# Tuning a nanobody against a bacteriocin immunity protein

The surface this nanobody covers is a stretch of helices and a connecting loop on a bacteriocin immunity protein from Lactobacillaceae, where nonpolar side chains lie among polar and charged ones.

Target sequence: MSKETDQANVTALLKAISTAFQDPQVQGDADLSALLVKNSKRLSASGDYHKAAADLNQGLRYWGMAHLHGPKVLNDLYQATIDGTRGRAYQRQPTGFDN

Starting nanobody: QVQLVESGGGLVQAGGSLRLSCAASGYGYSNLDMGWFRQAPGKEREGVAAMERLGGTTLYADSVKGRFTISRDKGKNTVYLQMDSLKPEDTATYYCAAWNPDSVLLENAHWGQGTQVTVSS

Computed backbone of the complex, before any changes:
Amino acid sequence: MSKETDQANVTALLKAISTAFQDPQVQGDADLSALLVKNSKRLSASGDYHKAAADLNQGLRYWGMAHLHGPKVLNDLYQATIDGTRGRAYQRQPTGFDN
Amino acid sequence: QVQLVESGGGLVQAGGSLRLSCAASGYGYSNLDMGWFRQAPGKEREGVAAMERLGGTTLYADSVKGRFTISRDKGKNTVYLQMDSLKPEDTATYYCAAWNPDSVLLENAHWGQGTQVTVSS
């Protein structure tokens, strides 16, 4: 399997964010909207896939714990935060976020 | 099939402590994230604490941060919730849950039967 570039990972994550943001339930949730906007801006400005993916991963997990049901598109976004890093040379970065 | 059995609930006075246990068994339980949820009468079930399978990251609801601690007995397949400084607002049925770390939506989580915690003033 060919190794994806960091630029490909940034592009895929931006697309996943955009797709998730089109969901009306996501648009209507202030916490989700803020999380997505923050990381879309981070990616567009710096291209730092690992930082954006880590923040999105954690934010989505907190959201999922607070809500037993949610829009299916969140799983697709969640996968985009881990697929480019799972089982490859990338290691999880310390984010500085508290538990 | 993953099976979860909670224990340790009871009646306690405000300011007191309880320790909940959740014993996991069945195929694949070791590959799952685990956590605690609670449901008070007339309210929706809410997340309280969660722990990643690999013993790393823990997550806490803001309402319990600093008072509750989730932990896991290495090699024993048991997850604990230490609840200190209990308040009447903590009164609820507490459920252990286990779910696939590859999913953020918990619609397919495995749930225990629940254990009652009642905190009197």
């Amino acid at each position: 399997m060919s190794k994806e570039t960091d630029q490909a990972n940034v592009t895929a994550l931006l697309k996943a964010i955009s797709t998730a943001f089109q969901d009306p339930q996501v648009q209507g949730d202030a916490d989700l909207s803020a999380l997505l906007v923050k990381n879309s801006k981070r990616l567009s400005a710096s291209g730092d896939y690992h930082k954006a993916a880590a923040d999105l991963n954690q934010g989505l997990r907190y959201w999922g714990m607070a809500h037993l049901h949610g829009p299916k598109v969140l799983n697709d976004l969640y996968q985009a935060t881990i697929d480019g890093t799972r089982g490859r040379a990338y290691q999880r970065q310390p984010t500085g976020f508290d538990n | 099939q993953v099976q979860l059995v909670e224990s340790g609930g009871g009646l306690v006075q405000a300011g007191g402590s309880l320790r909940l246990s959740c014993a996991a068994s069945g195929y694949g339980y070791s590959n799952l994230d685990m956590g605690w949820f609670r449901q008070a009468p007339g309210k929706e079930r809410e997340g309280v604490a969660a722990m990643e399978r690999l013993g790393g990251t823990t997550l806490y609801a803001d309402s319990v941060k600093g008072r509750f601690t989730i932990s896991r007995d290495k090699g024993k397949n048991t997850v604990y919730l230490q609840m200190d400084s209990l308040k009447p607002e903590d009164t609820a049925t507490y459920y252990c849950a286990a779910w696939n770390p590859d999913s953020v939506l918990l619609e397919n989580a495995h749930w225990g039967q629940g254990t009652q915690v009642t905190v009197s003033s």

Residues are numbered sequentially along each chain, without an antibody numbering scheme. At the start, the binder's framework lies against target Met65 and Leu68, its CDR1 and CDR2 loops meet target Arg61, and CDR3 runs along the helix bearing target Asn75 and Gln79. All structures and binding effects here are computed, not measured.

## p.Leu59Ala + p.Ser103Ile

If the binder carried p.Leu59Ala + p.Ser103Ile, would its predicted binding get stronger? No, it would weaken. In CDR2, Leu59 rests against target Arg61, Tyr62 and Met65, while Ser103 in CDR3 hydrogen-bonds to target Asn75. Alanine offers less surface and isoleucine has no hydroxyl, so either could be responsible, but the variant cannot be placed reliably.

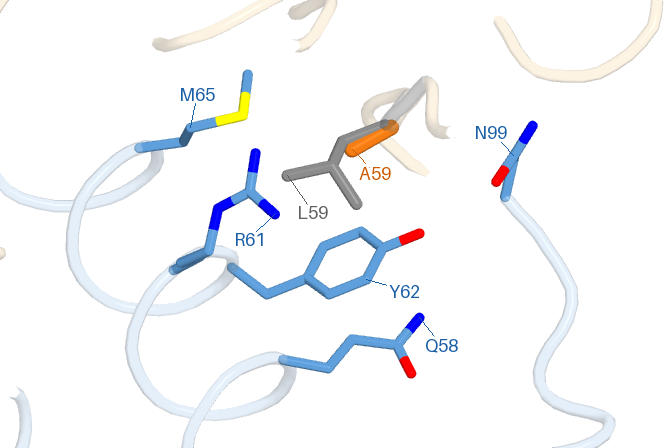
Binder p.Leu59Ala laid onto the earlier pose near target Arg61, Tyr62 and Met65, with the old side chain gray, the new one orange and target residues blue. Only one of the repeated predictions is pictured each time, with dashes for its possible hydrogen bonds; the discussion ignores those that don't recur across predictions.

## p.Asp102Arg

Does p.Asp102Arg compromise predicted binding? It doesn't; it strengthens it greatly, making this the running best. In CDR3, Asp102 forms a salt bridge with target Arg86. Arginine pairs with target Asp83 instead, keeps the backbone hydrogen bond to Gln79, and lies along Gln79 and Ile82. Combining a charge pair with packing probably explains the gain.

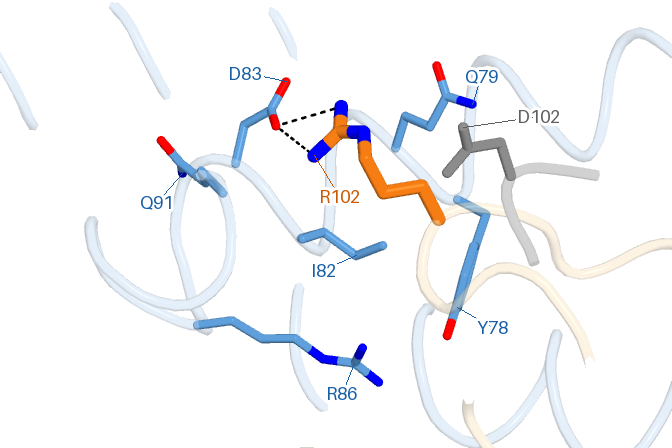
Binder p.Asp102Arg beside target Gln79, Ile82, Asp83 and Arg86.

## p.Leu59Tyr + p.Leu106Asn

Keep or toss p.Leu59Tyr + p.Leu106Asn? Toss; predicted binding worsens sharply. No dependable pose emerges. Tyrosine may crowd the spot where binder Leu59 meets target Arg61, Tyr62 and Met65, or polar asparagine may sit poorly where CDR3's Leu106 grazes target Gly64 and Leu68.

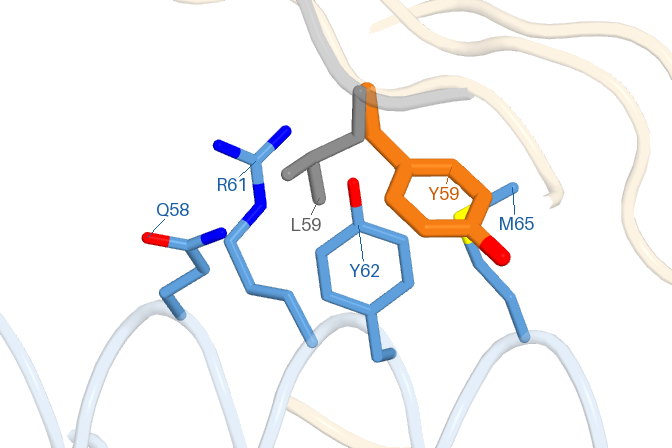
Binder p.Leu59Tyr laid onto the earlier pose near target Arg61, Tyr62 and Met65.

## p.Leu54Ile

Would p.Leu54Ile make modelled binding stronger? No, it would stay about the same, so leucine remains. Both side chains at this CDR2 position lean on target Tyr90, which seems indifferent to where the hydrocarbon branches.

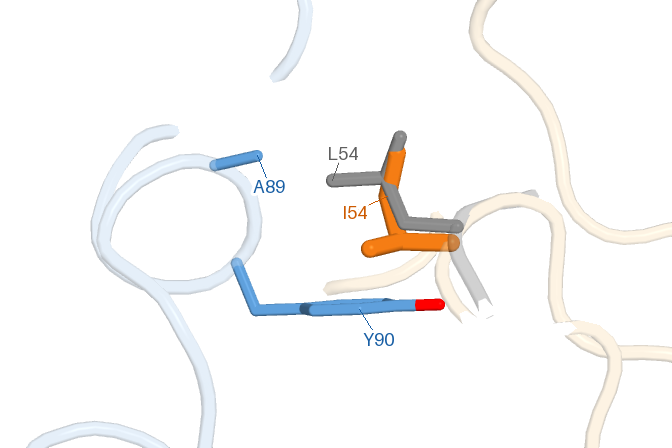
Binder p.Leu54Ile beside target Ala89 and Tyr90.

## p.Thr57Ser + p.Leu106Asp

Does p.Thr57Ser + p.Leu106Asp hurt predicted binding? Yes, severely. Thr57 in CDR2 only brushes target Arg61, as binder Leu106 does target Gly64 and Leu68. The variant's placement is uncertain. A charge near nonpolar surface could be costly, though the serine's share is unknown.

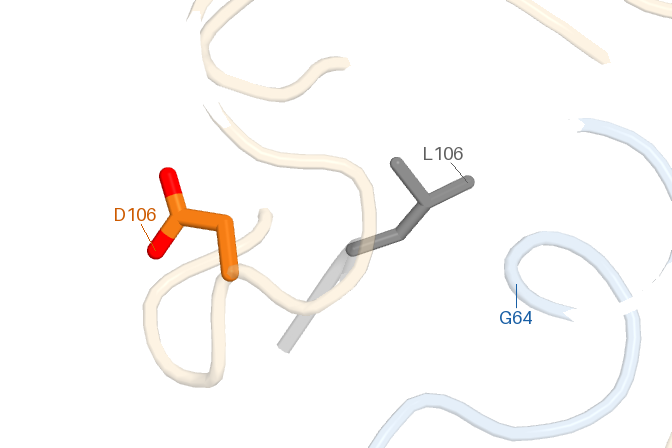
Binder p.Leu106Asp beside target Gly64.

## p.Leu105Met

Is p.Leu105Met one to keep or toss? Toss; computed binding worsens. Leu105 in CDR3 touches target Gly70, Lys72, Leu74 and Asn75, with a backbone hydrogen bond to Asn75. Methionine gives up Lys72 and Asn75 for target Trp63, Leu68 and His69, and the binder shifts. Target Arg61 gains CDR3 contacts but loses its salt bridge to binder Glu52, possibly a poor exchange.

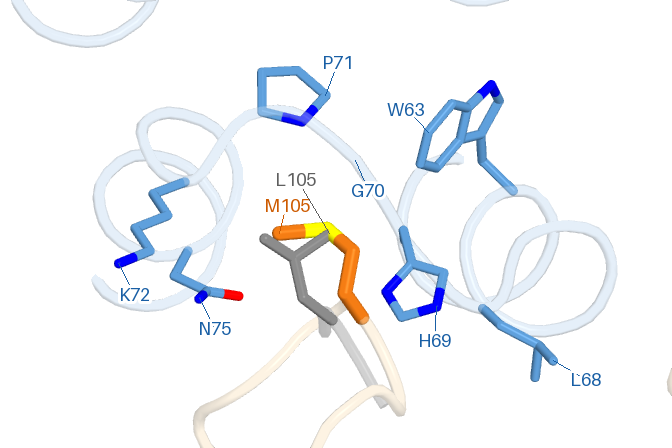
Binder p.Leu105Met among target Trp63, Leu68, His69, Gly70 and Asn75.

## p.Arg102Tyr

With p.Arg102Tyr, would the binder be expected to hold more tightly? No, its hold would weaken. Tyrosine still lies against target Gln79 and Ile82, but the pose moves, and both the Asp83 salt bridge and the backbone hydrogen bond to Gln79 disappear. Packing alone apparently cannot replace arginine.

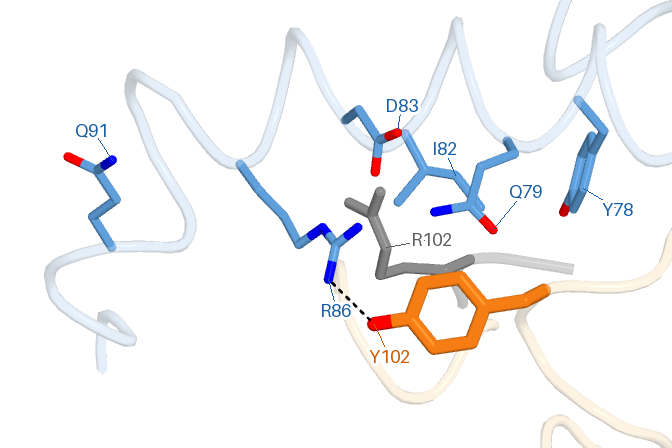
Binder p.Arg102Tyr beside target Gln79, Ile82 and Asp83.

## p.Leu106Phe + p.Glu107Asp

Does p.Leu106Phe + p.Glu107Asp compromise modelled binding? No, it strengthens it, and both CDR3 mutations join the running best. Where leucine hardly reaches the target, Phe106 settles against target Gly64, Met65 and Leu68. The shorter Asp107 loses glutamate's hydrogen bond to target His69 and salt bridge with Lys72. The ring's added packing could outweigh those losses, but neither mutation is tested alone.

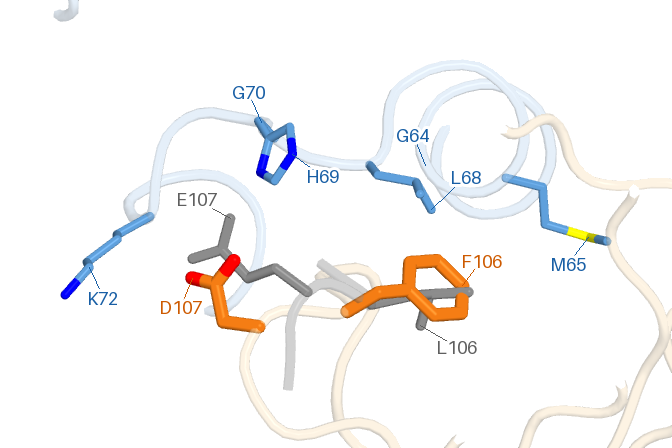
Binder p.Leu106Phe + p.Glu107Asp near target Gly64, Met65, Leu68, His69 and Lys72.

## p.Arg102Ser

Should p.Arg102Ser be kept or tossed? Tossed; predicted binding drops. Serine preserves the backbone hydrogen bond to target Gln79. It loses arginine's packing against Gln79 and Ile82, the salt bridge with Asp83 and a hydrogen bond to the backbone of target Tyr90, suggesting that reach and charge matter here.

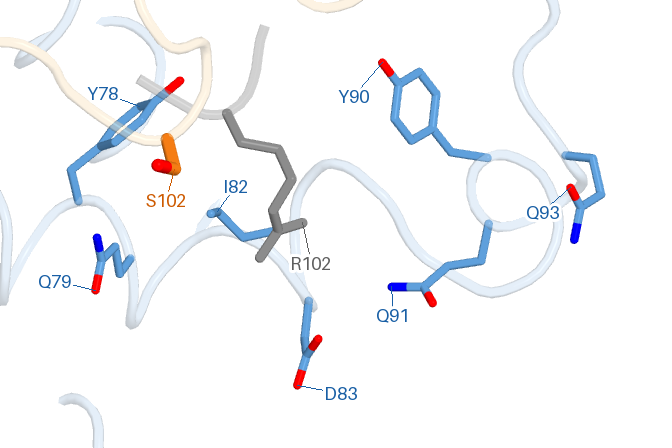
Binder p.Arg102Ser near target Gln79, Ile82, Asp83 and Tyr90.

## p.Arg53Asn

If the binder carried p.Arg53Asn, would computed binding improve? No, it would stay about level, and the running best stands. Neither residue at this CDR2 position makes lasting contact with the target. The pose shifts and binder Leu59 leaves target Met65, with no evident cost.

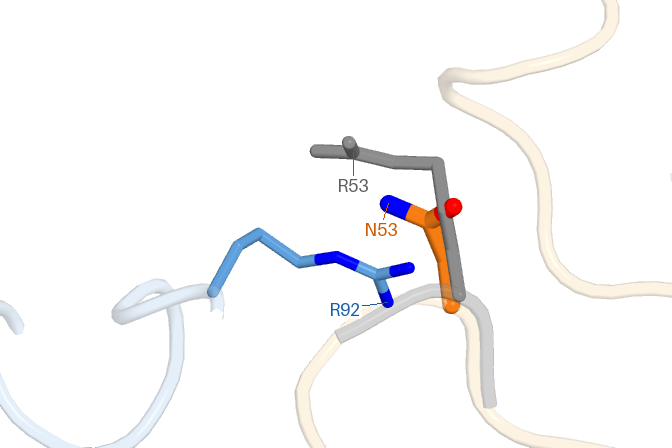
Binder p.Arg53Asn near target Arg92, with the old binder laid onto the new pose.

## p.Ser103Asn

Does p.Ser103Asn weaken predicted binding? It doesn't; it improves it, and the mutation is carried forward. Serine's hydrogen bond to target Asn75 gives way to packing against that residue. Elsewhere, binder Tyr60 gains a backbone hydrogen bond to target Tyr62, and binder Leu105 reaches target Trp63 and His69. The benefit may come from a better fit across the interface.

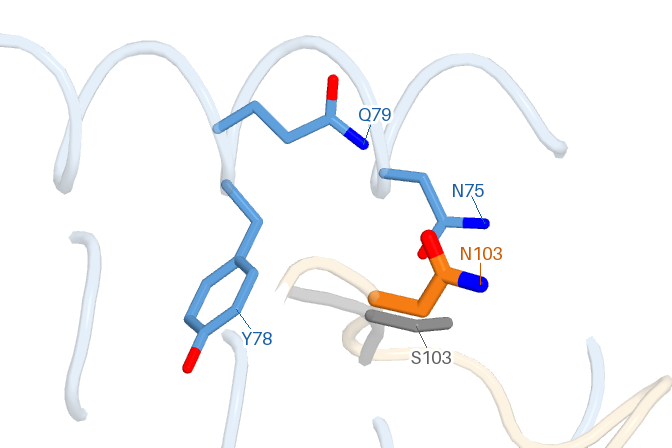
Binder p.Ser103Asn beside target Asn75, Tyr78 and Gln79.

## p.Leu54Ile, revisited

Keep or toss p.Leu54Ile on this running best? Either would do, as predicted binding is essentially unaffected; leucine stays. Isoleucine turns a glancing touch on target Ala89 into fuller contact, but that small nonpolar patch seems to offer little.

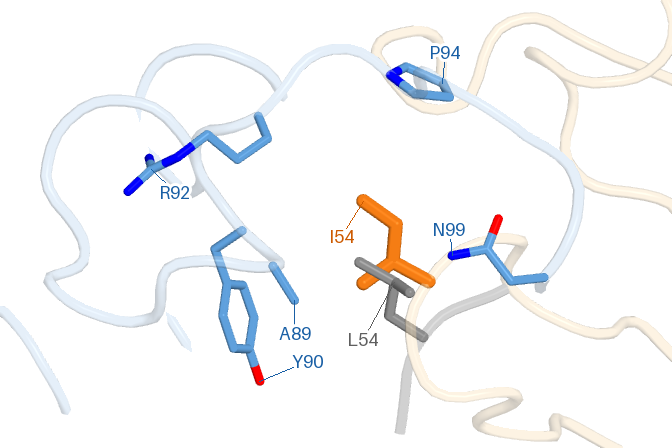
Binder p.Leu54Ile near target Ala89, Tyr90 and Pro94.

## p.Arg102Tyr + p.Asp107Arg

Would p.Arg102Tyr + p.Asp107Arg strengthen modelled binding? No, it would weaken it greatly. Tyr102 again forfeits the salt bridge with target Asp83. In the running best, binder Asp107 now hydrogen-bonds to target His69 and pairs with Lys72, whereas arginine bonds only to the backbone of target Gly70. Removing charge pairs at both positions plausibly compounds the damage.

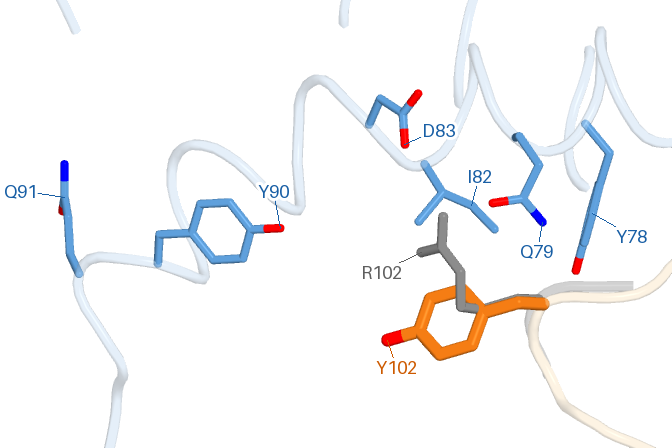
Binder p.Arg102Tyr near target Gln79, Ile82 and Asp83.

## p.Leu105Phe

Is predicted binding compromised by p.Leu105Phe? No, it is about the same, and the running best keeps leucine. The ring retains contact with target Trp63, His69 and Gly70, and adds Gly64, Leu68 and Leu74. It gives up the packing and backbone hydrogen bond at target Asn75, so gains and losses may cancel.

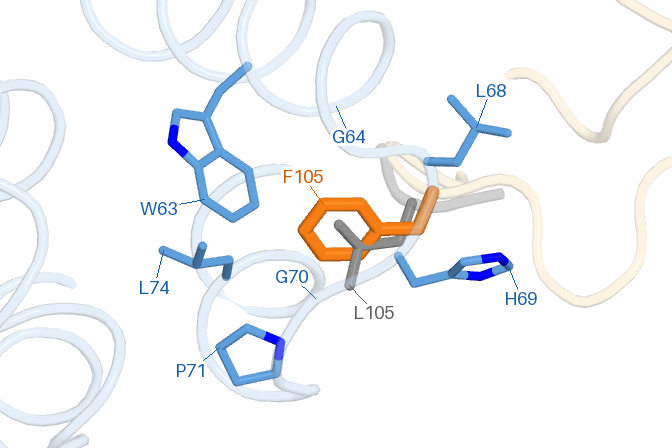
Binder p.Leu105Phe among target Trp63, Gly64, Leu68, His69 and Leu74.

## p.Asp33Ile

Does p.Asp33Ile stay or go? It goes; computed binding worsens. Asp33 in CDR1 pairs with target Arg61 in the starting design but has no stable partner in the running best, and isoleucine only skims Arg61. These local contacts don't explain the result. Losses elsewhere, including the hydrogen bond from binder Lys65 to target Tyr62, hint at an indirect effect.

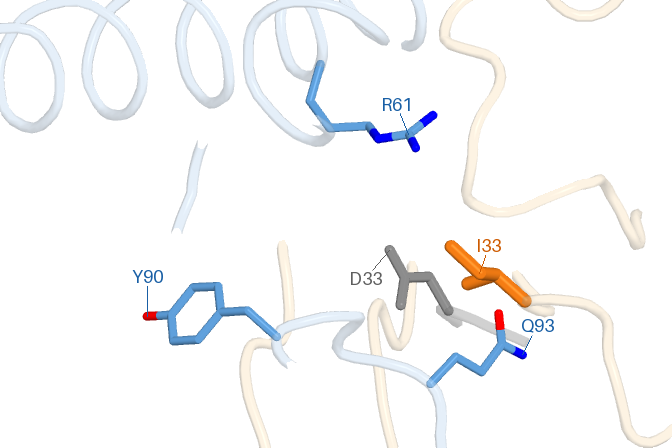
Binder p.Asp33Ile near target Arg61, Tyr90 and Gln93.

## p.Arg102Lys + p.Leu105Gly

If the binder carried p.Arg102Lys + p.Leu105Gly, would predicted binding rise? No, it would fall steeply. Lysine keeps the charge that suits target Asp83, though with less reach. Glycine removes the side chain that meets target Trp63, His69, Gly70 and Asn75, and may loosen CDR3. There is no trustworthy pose, and the blame cannot be divided.

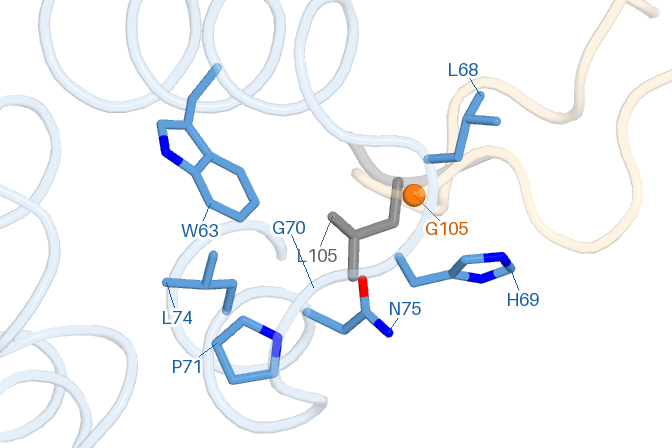
Binder p.Leu105Gly among target Trp63, His69, Gly70 and Asn75.

## p.Thr57His

Does p.Thr57His harm modelled binding? No, it stays roughly intact, and threonine is retained. Binder Thr57 makes only faint contact with target Arg61 and histidine finds no consistent partner, as might be expected at the rim of an interface.

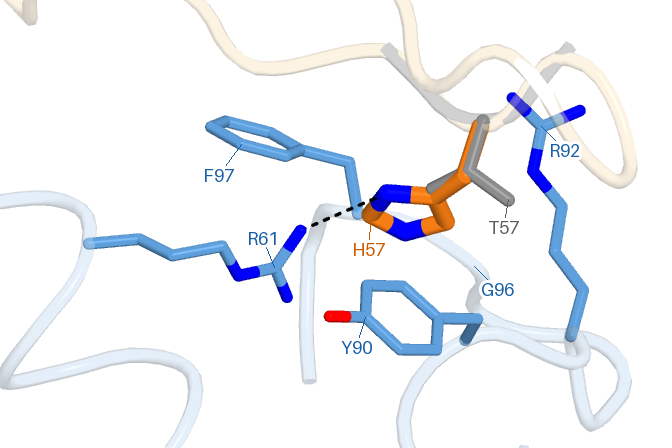
Binder p.Thr57His near target Arg61, Tyr90 and Phe97, with the old binder laid onto the new pose.

## p.Leu105Glu

Keep or toss p.Leu105Glu? Toss; predicted binding is far worse. Glutamate makes a salt bridge with target Lys72 and a hydrogen bond to Asn75, but loses leucine's contacts with Trp63 and His69 and its backbone bond to Asn75. The new charge pair probably cannot repay the lost packing and the cost of drawing a carboxylate out of water.

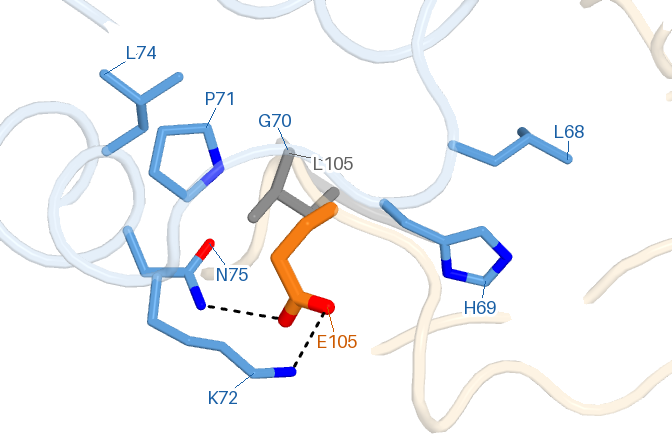
Binder p.Leu105Glu near target His69, Gly70, Lys72 and Asn75.

## The final design

The best design overall carries p.Asp102Arg + p.Ser103Asn + p.Leu106Phe + p.Glu107Asp, all in CDR3. It is predicted to bind far better than the start, and its interface is modelled with confidence.

Final sequence: QVQLVESGGGLVQAGGSLRLSCAASGYGYSNLDMGWFRQAPGKEREGVAAMERLGGTTLYADSVKGRFTISRDKGKNTVYLQMDSLKPEDTATYYCAAWNPRNVLFDNAHWGQGTQVTVSS

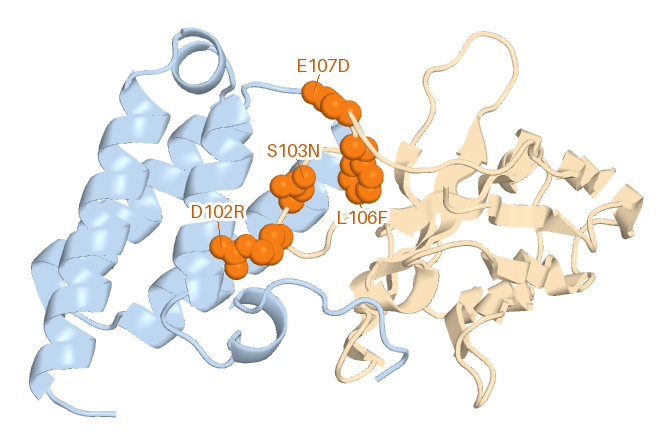
The whole final complex, with the target pale blue, the binder pale orange and the side chains that differ from the start as orange spheres.

## What this target wants from a binder

The predictions favor a CDR3 with a nonpolar middle and a charge at each end. At binder position 102 they prefer arginine, which lies along target Gln79 and pairs with Asp83, to aspartate, tyrosine or serine. At 103, asparagine does better than serine against target Asn75. Binder Asp107 meets target His69 and Lys72, although its advantage over glutamate is unproven.

Between those ends, binder position 105 does best with leucine or phenylalanine against target Trp63, His69 and Gly70. Methionine falls short, so shape appears to matter along with hydrophobicity. Binder Phe106 covers target Gly64, Met65 and Leu68, with support only from a paired change.

The modelled interface also rests on residues that are never varied: binder Val104 against target Leu60, Leu74 and Tyr78, binder Glu52 paired with target Arg61, and framework Phe37, Arg45 and Trp111 around target Leu68.

The predictions argue against glutamate at binder position 105 and isoleucine at 33. Less certainly, because these mutations come only in pairs, they disfavor alanine or tyrosine at 59, isoleucine at 103, glycine at 105, asparagine or aspartate at 106, and arginine at 107. The single mutations at 53, 54 and 57 change little, so the predictions favor spending effort on how CDR3 fits.